Engineer: This site on histone deacetylase 6 mixes exposed aromatic rings with charged side chains. How does a nanobody cover the rings without stranding the charges?

The target sequence is: MAKCDHSEAVQPVPESGVNVSASCEDCGNMDENWVCLHCYKTLCGRFAKEHMLQHSSAAGHQVVLSAADLSTWCYGCDSYVDNDKTQAAKDSAHASKFGN

The starting nanobody is: QVQLVESGGGLVQAGGSLRLSCAASGSIFKITFMGWYRQAPGKQRELVAVIIDFRRPFYADSVEGRSTISSDNAKNTVYLQLSSLKPEDTAVYYCNAIAKLLSNPLIIRDYWGQGTQVTVSS

Analyst: It starts with its three binding loops, CDR1 to CDR3, and a framework residue spread across both kinds of surface. All structures and binding changes here are computed predictions, not observations. Numbering is sequential along each chain, with no antibody scheme.

Engineer: Round one changes the binder's phenylalanine 33 to isoleucine. This CDR1 ring lies against the target's Asp69, Leu70, Lys97 and Phe98. Would the binder hold on more firmly?

Analyst: Yes, more firmly in the prediction, so this becomes the running best. Ile33 keeps only the Asp69 and Phe98 contacts, while the binder's Pro105 settles against the target's Tyr80. A smaller side chain may let the loops seat better.

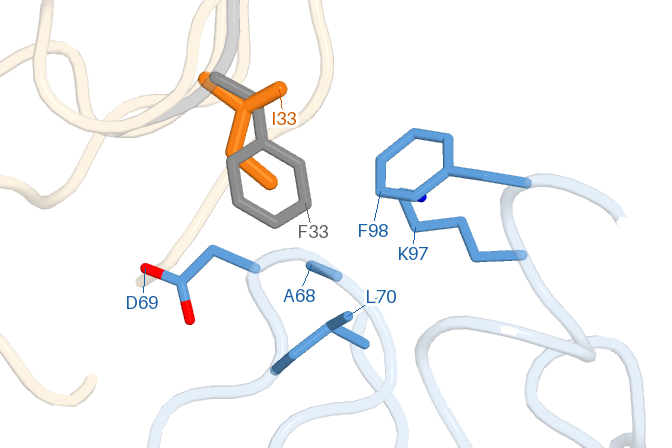
Phenylalanine 33 to isoleucine near the target's Asp69 and Phe98, with the old side chain gray, the new one orange and target residues blue. Here and below, any dashes link polar atoms that lie close in one sampled model; some don't hold up in repeat predictions, and the text doesn't count them.

Engineer: Next come isoleucine 52 to leucine in CDR2, with isoleucine 108 to arginine and arginine 109 to isoleucine in CDR3. On the target, Ile52 grazes His94, Ile108 rests on Trp34, Ala68 and Asp69, and Arg109 meets Phe47. Does this strengthen binding?

Analyst: No, predicted binding gets far weaker, and no reliable arrangement emerges. Forcing a long, charged arginine into a largely nonpolar spot could be responsible, though the mutations cannot be separated.

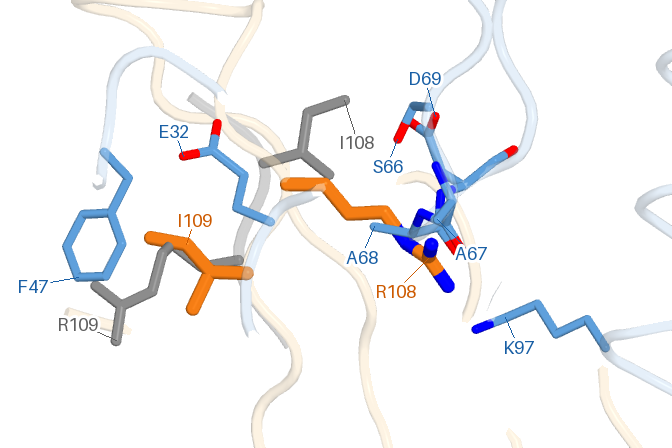
Isoleucine 108 to arginine and arginine 109 to isoleucine, laid onto the earlier pose near the target's Phe47, Ala68 and Asp69.

Engineer: Take isoleucine 33 to leucine with phenylalanine 58 to aspartate. Ile33 touches the target's Asp69 and Phe98; Phe58, in CDR2, touches its His94, Phe98 and Asn100. Is affinity gained?

Analyst: No, modelled affinity falls. Leu33 loses Asp69. Asp58 hydrogen bonds to His94 and Asn100 but leaves Phe98, so the new bonds may not repay the lost packing.

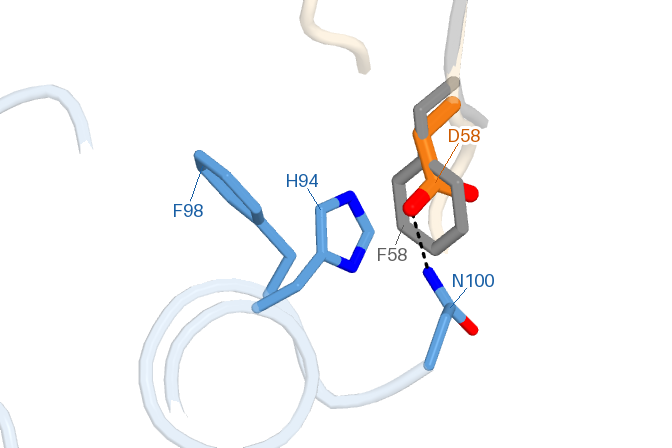
Phenylalanine 58 to aspartate beside the target's His94, Phe98 and Asn100.

Engineer: Now phenylalanine 58 to leucine, isoleucine 98 to methionine and arginine 109 to tyrosine. Phe58 has those same partners, while CDR3's Ile98 covers the target's Ala68 and Asp69, and Arg109 its Phe47. The consequence?

Analyst: Decline, and a large one, by prediction. Leu58 and Tyr109 retain their partners, and Met98 loses Asp69. That hardly explains so large a drop, and no single mutation can be blamed.

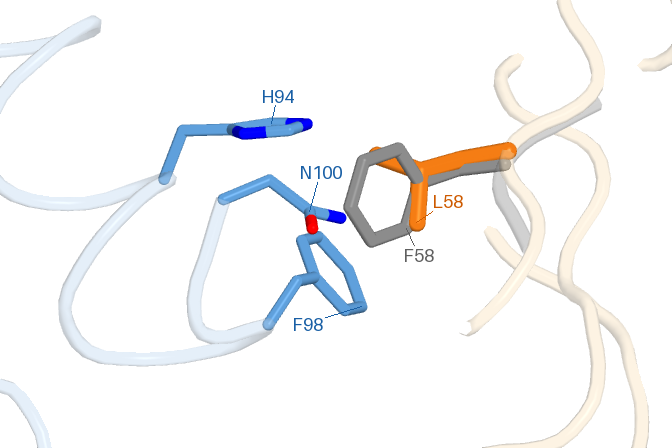
Phenylalanine 58 to leucine beside the target's His94, Phe98 and Asn100.

Engineer: Pair phenylalanine 58 to leucine with isoleucine 108 to threonine, where the target's Trp34, Ala68 and Asp69 meet the isoleucine. Will the target be bound less tightly?

Analyst: Yes, far less tightly, as modelled. Leu58 misses the target's Asn100. Thr108 has a backbone hydrogen bond to the target's Glu32 and touches Ala68, but gives up Trp34 and Asp69. A small polar residue probably covers the tryptophan poorly, though Leu58 may contribute too.

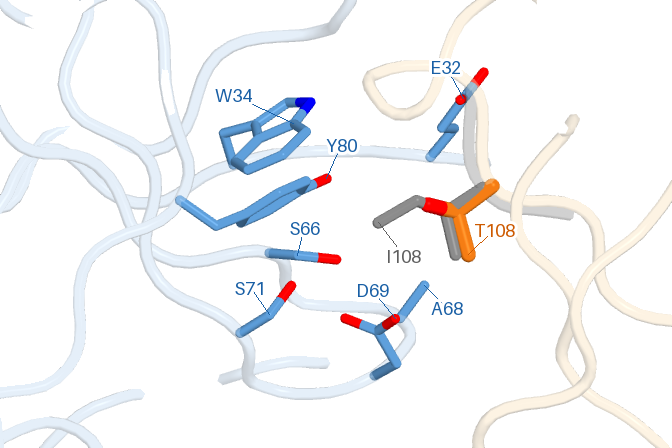
Isoleucine 108 to threonine near the target's Glu32, Trp34, Ala68 and Asp69.

Engineer: What about lysine 100 to serine? This CDR3 lysine forms a salt bridge with the target's Asp69, hydrogen bonds to Ser71 and leans on Tyr80. A weaker or stronger partner?

Analyst: Weaker, the prediction suggests. Ser100 merely brushes Tyr80. The binder's Phe29 and Lys30 pick up that tyrosine and Ile33 reaches the target's Lys97, but the binder's Leu47 and Pro105 lose packing. Serine presumably lacks the reach and charge to serve Asp69.

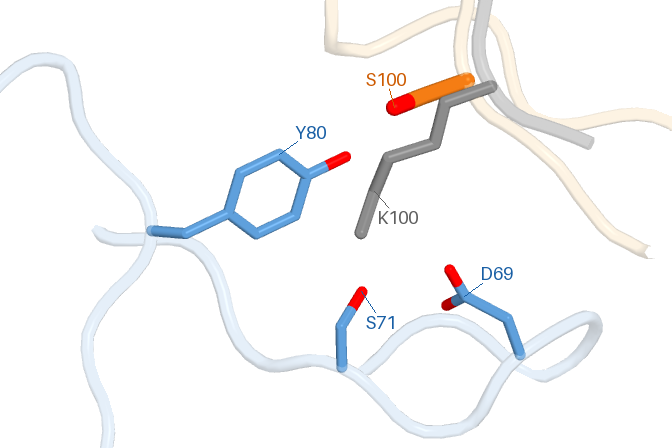
Lysine 100 to serine near the target's Asp69, Ser71 and Tyr80.

Engineer: Consider phenylalanine 58 to histidine with asparagine 104 to aspartate. Phe58 sits against the target's His94, Phe98 and Asn100, and CDR3's Asn104 only skims its Arg46. Would the hold be firmer?

Analyst: Yes, the computed hold is firmer, and both mutations enter the running best. His58 still lies against His94 and Phe98, and adds hydrogen bonds to Asn100 and the Phe98 backbone. Asp104 forms a salt bridge with Arg46, although the binder's Pro105 loses its Tyr80 packing. Either the polar ring or the charge pair could explain the gain.

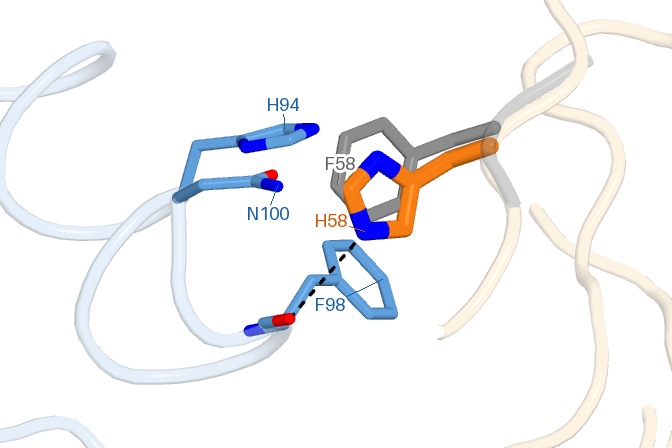
Phenylalanine 58 to histidine beside the target's His94, Phe98 and Asn100.

Engineer: Next are threonine 32 to serine, leucine 101 to asparagine and aspartate 110 to serine. CDR1's Thr32 touches and hydrogen bonds to the target's Asp69; the other two, in CDR3, have no lasting target contact. Does binding strengthen?

Analyst: Yes, predicted binding strengthens, and all three join the running best. Ser32 keeps the Asp69 interactions, Asn101 and Ser110 stay clear of the target, and the binder's Ile107 leaves the target's Phe47. The contacts do not explain the gain.

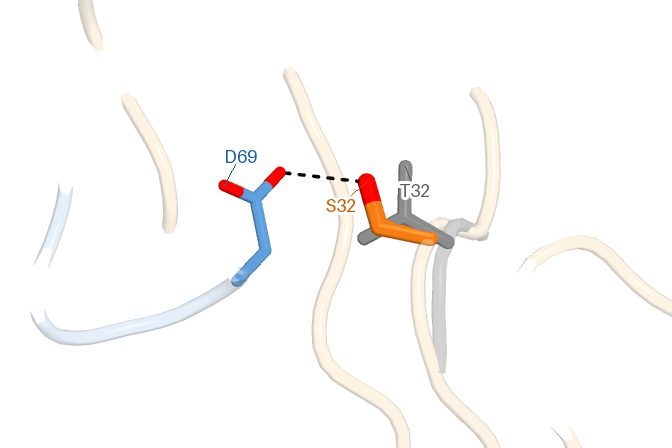
Threonine 32 to serine beside the target's Asp69.

Engineer: Then serine 32 to methionine and isoleucine 108 to proline. Ser32 bonds to the target's Asp69, and Ile108 spans its Trp34, Ala68 and Asp69. Does this raise affinity?

Analyst: No, expected affinity drops sharply, with no dependable binding position. Methionine lacks a hydroxyl, and proline constrains the backbone and removes its amide hydrogen. Either might unseat the loops.

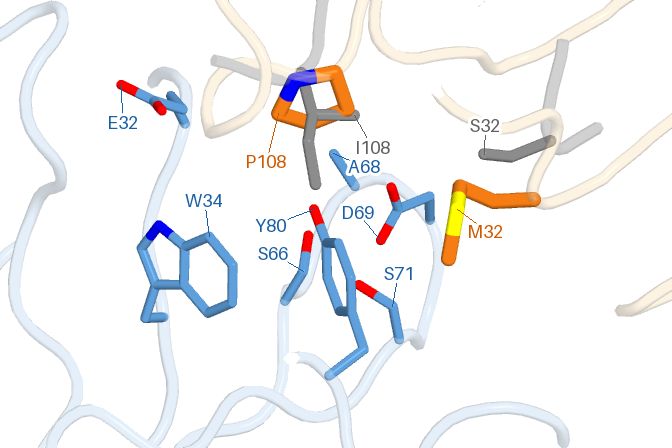
Isoleucine 108 to proline and serine 32 to methionine near the target's Glu32, Trp34 and Asp69.

Engineer: Take lysine 100 to aspartate, replacing the side chain that engages the target's Asp69, Ser71 and Tyr80. A verdict on the effect?

Analyst: Decline, a steep one in the model. Asp100 makes no stable target contact. The binder's His58 also loses the target's His94, while Arg109 gains the target's Glu32. Beyond losing the salt bridge, aspartate probably repels Asp69, which would fit its faring worse than serine.

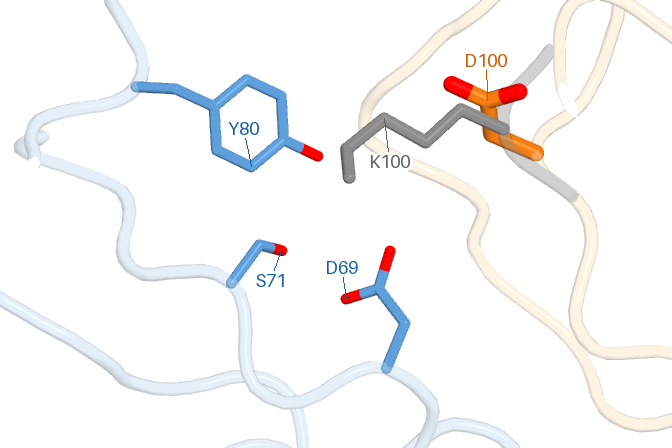
Lysine 100 to aspartate near the target's Asp69, Ser71 and Tyr80.

Engineer: Now isoleucine 33 to leucine, isoleucine 108 to valine and arginine 109 to lysine. On the target, Ile33 meets Asp69 and Phe98, Ile108 meets Trp34, Ala68 and Asp69, and Arg109 meets Phe47. Will binding be less tight?

Analyst: Yes, it is predicted to loosen. Leu33 and Lys109 keep their partners, but Val108, a carbon shorter, loses Ala68. Exact shape may matter there, though the other mutations could share the cost.

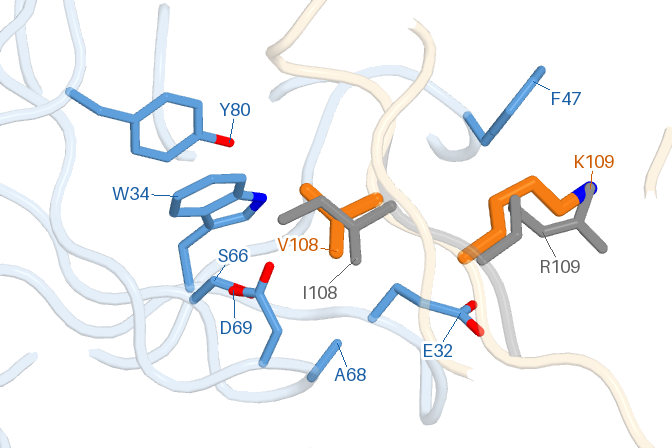
Isoleucine 108 to valine and arginine 109 to lysine near the target's Trp34, Phe47 and Ala68.

Engineer: What of serine 32 to threonine, aspartate 53 to asparagine and arginine 55 to aspartate? Ser32 bonds to the target's Asp69, while the two CDR2 residues make no regular target contact. Weaker or stronger?

Analyst: Apparently neither, in the prediction, so the running best stands. Thr32 preserves the hydrogen bond, and Asn53 and Asp55 remain off the interface, which may be why their altered charges matter little.

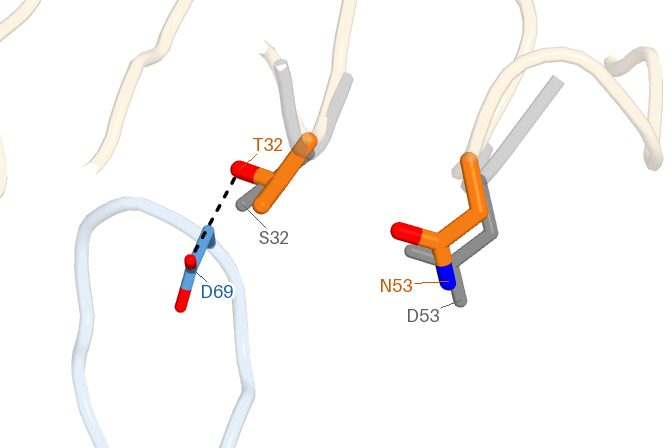
Serine 32 to threonine and aspartate 53 to asparagine, with the target's Asp69.

Engineer: In CDR2, Val50 rests on the target's Phe98. With valine 50 to tyrosine, would the binder hold more firmly?

Analyst: No, less firmly, as computed. Tyr50 touches Phe98 and hydrogen bonds to the target's His94, but the binder's His58 loses its packing on both and its bond to the Phe98 backbone. The bulky ring seems to crowd out its neighbour.

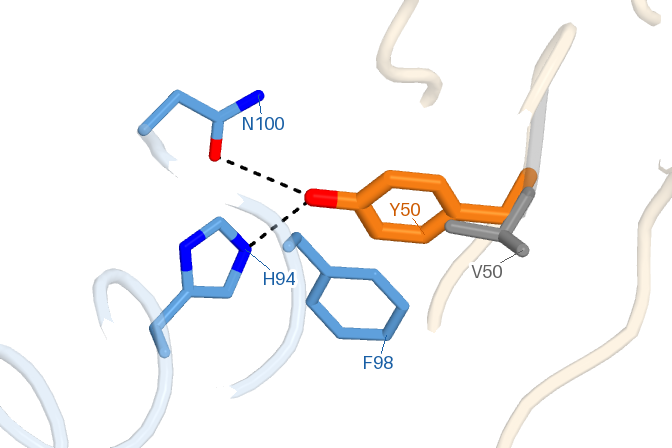
Valine 50 to tyrosine near the target's His94, Phe98 and Asn100.

Engineer: The binder's Asp104 lies against the target's Arg46 in a salt bridge. Does aspartate 104 to glutamate strengthen binding?

Analyst: No, predicted binding stays roughly where it was, and aspartate remains. Glu104 keeps the salt bridge with less packing, suggesting that charge counts for more than length here.

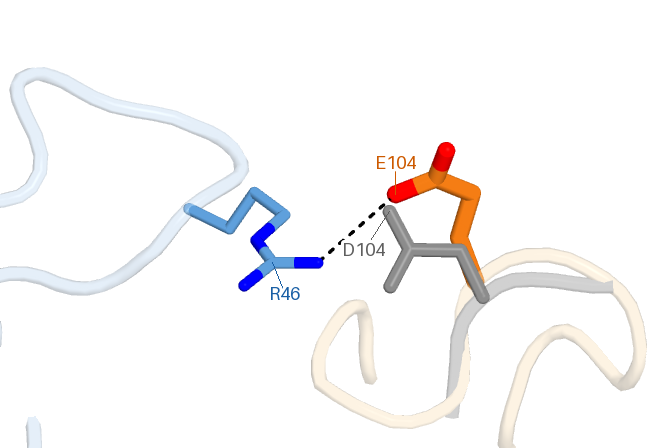
Aspartate 104 to glutamate beside the target's Arg46.

Engineer: Combine serine 32 to glycine, histidine 58 to tyrosine and isoleucine 108 to valine. On the target, Ser32 bonds to Asp69, His58 touches His94 and Phe98 and bonds to the latter's backbone, and Ile108 covers Trp34, Ala68 and Asp69. Is affinity gained?

Analyst: No, computed affinity is reduced. Tyr58 keeps the histidine's interactions and also touches the target's Asn100. Gly32 loses Asp69 and Val108 again misses Ala68, making those two the likelier causes.

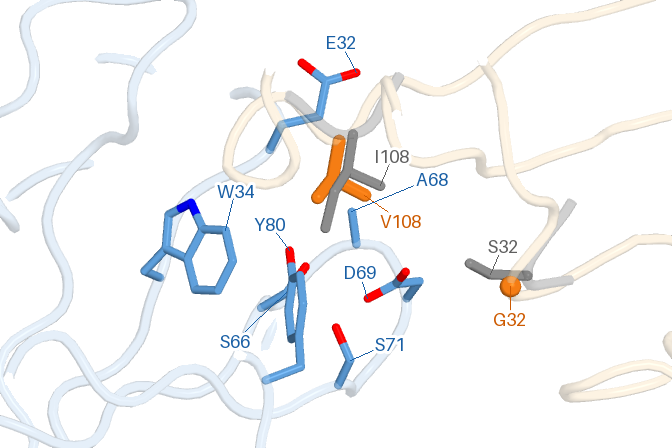
Isoleucine 108 to valine and serine 32 to glycine near the target's Trp34, Ala68 and Asp69.

Engineer: And serine 32 to threonine alone, at the hydrogen bond to the target's Asp69? What change?

Analyst: None to speak of is predicted, so serine stays. Thr32 makes the same contacts, and either hydroxyl seems to serve. The earlier gain accompanying Ser32 therefore probably owes more to the binder's Asn101, Ser110 or both.

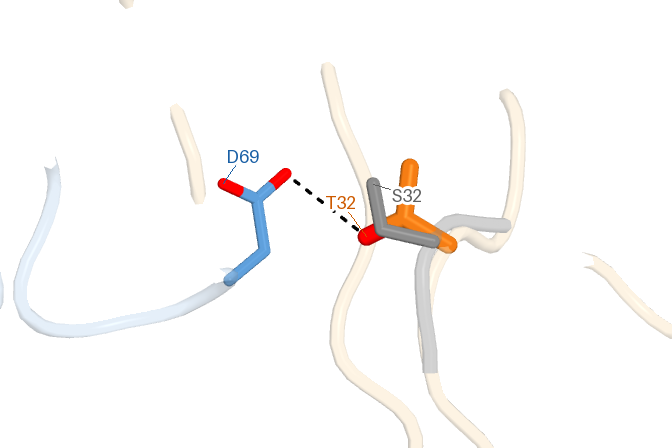
Serine 32 to threonine beside the target's Asp69.

Engineer: Next, serine 32 to alanine, leucine 106 to tryptophan and arginine 109 to tyrosine. Ser32 bonds to the target's Asp69, CDR3's Leu106 nestles among its Trp34, Arg46 and Trp73, and Arg109 touches its Phe47. Will the target be held less tightly?

Analyst: Yes, much less tightly by prediction, and the complex has no trustworthy arrangement. Tryptophan may overfill the leucine's space, but the missing hydroxyl and the replaced arginine are also suspects.

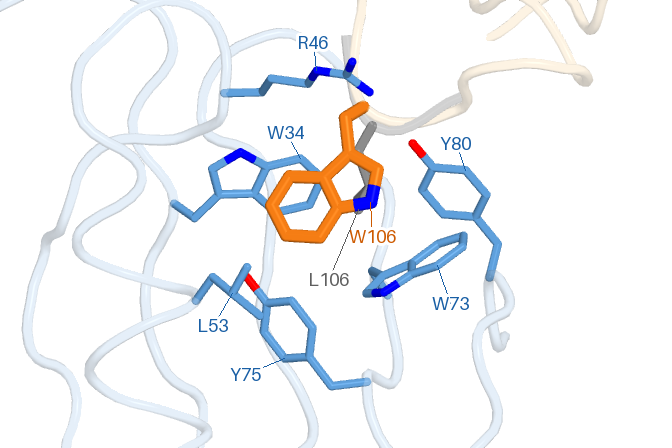
Leucine 106 to tryptophan near the target's Trp34, Arg46 and Trp73.

Engineer: Take serine 32 to threonine, valine 50 to alanine and aspartate 104 to arginine. The old residues engage the target's Asp69, Phe98 and Arg46 respectively. A weaker or stronger partner?

Analyst: Weaker, it appears from the model. Thr32 and Ala50 keep their partners, but Arg104 puts a positive charge beside Arg46. The binder's Ile52 gains the target's Phe98, while His58 loses His94 and Ile108 loses Ala68. Repulsion is a plausible cause, though the smaller alanine may contribute.

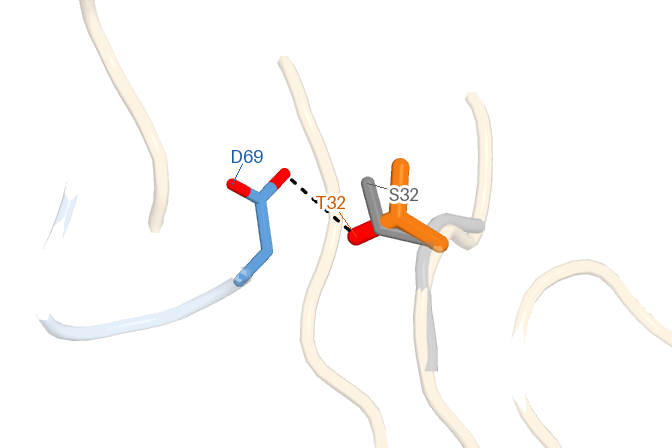
Serine 32 to threonine, shown with the target's Asp69.

Engineer: Which design comes out best overall?

Analyst: The one carrying Ser32, Ile33, His58, Asn101, Asp104 and Ser110. It is predicted to bind far better than the start, with a confidently modelled interface.

Its sequence is: QVQLVESGGGLVQAGGSLRLSCAASGSIFKISIMGWYRQAPGKQRELVAVIIDFRRPHYADSVEGRSTISSDNAKNTVYLQLSSLKPEDTAVYYCNAIAKNLSDPLIIRSYWGQGTQVTVSS

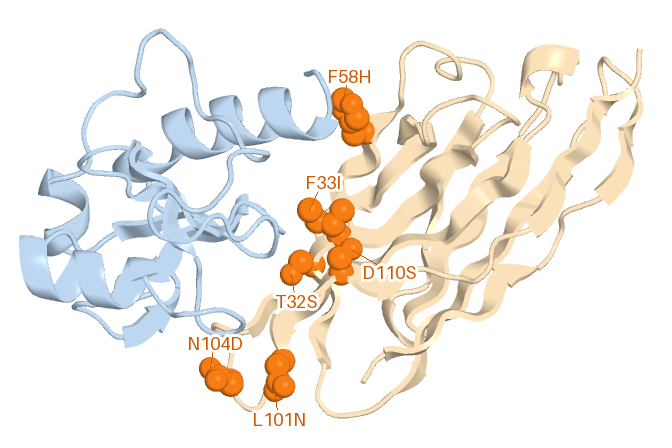
The whole final complex, with the target pale blue, the binder pale orange and side chains that differ from the start as orange spheres.

Engineer: So what does this target want from a binder?

Analyst: The predictions favor matched charges and closely fitted packing. The target's Asp69 wants a lysine at binder position 100 and a small hydroxyl residue at 32, and its Arg46 suits either acid at 104. Around the target's Phe98, they favor the binder's Ile33, Leu47 and Val50, with a ring that can hydrogen bond, such as histidine, at 58. The binder's Ile98, Leu106 and Ile108 cover the patch formed by the target's Trp34, Ala68 and Trp73, with Arg109 against its Phe47, although evidence there comes only from combined mutations.

They disfavor like charges facing Asp69 or Arg46, bulk at binder position 50, and variants that shorten Ile108 or make it polar. An added hydrogen bond does not appear to help when it costs the packing around it.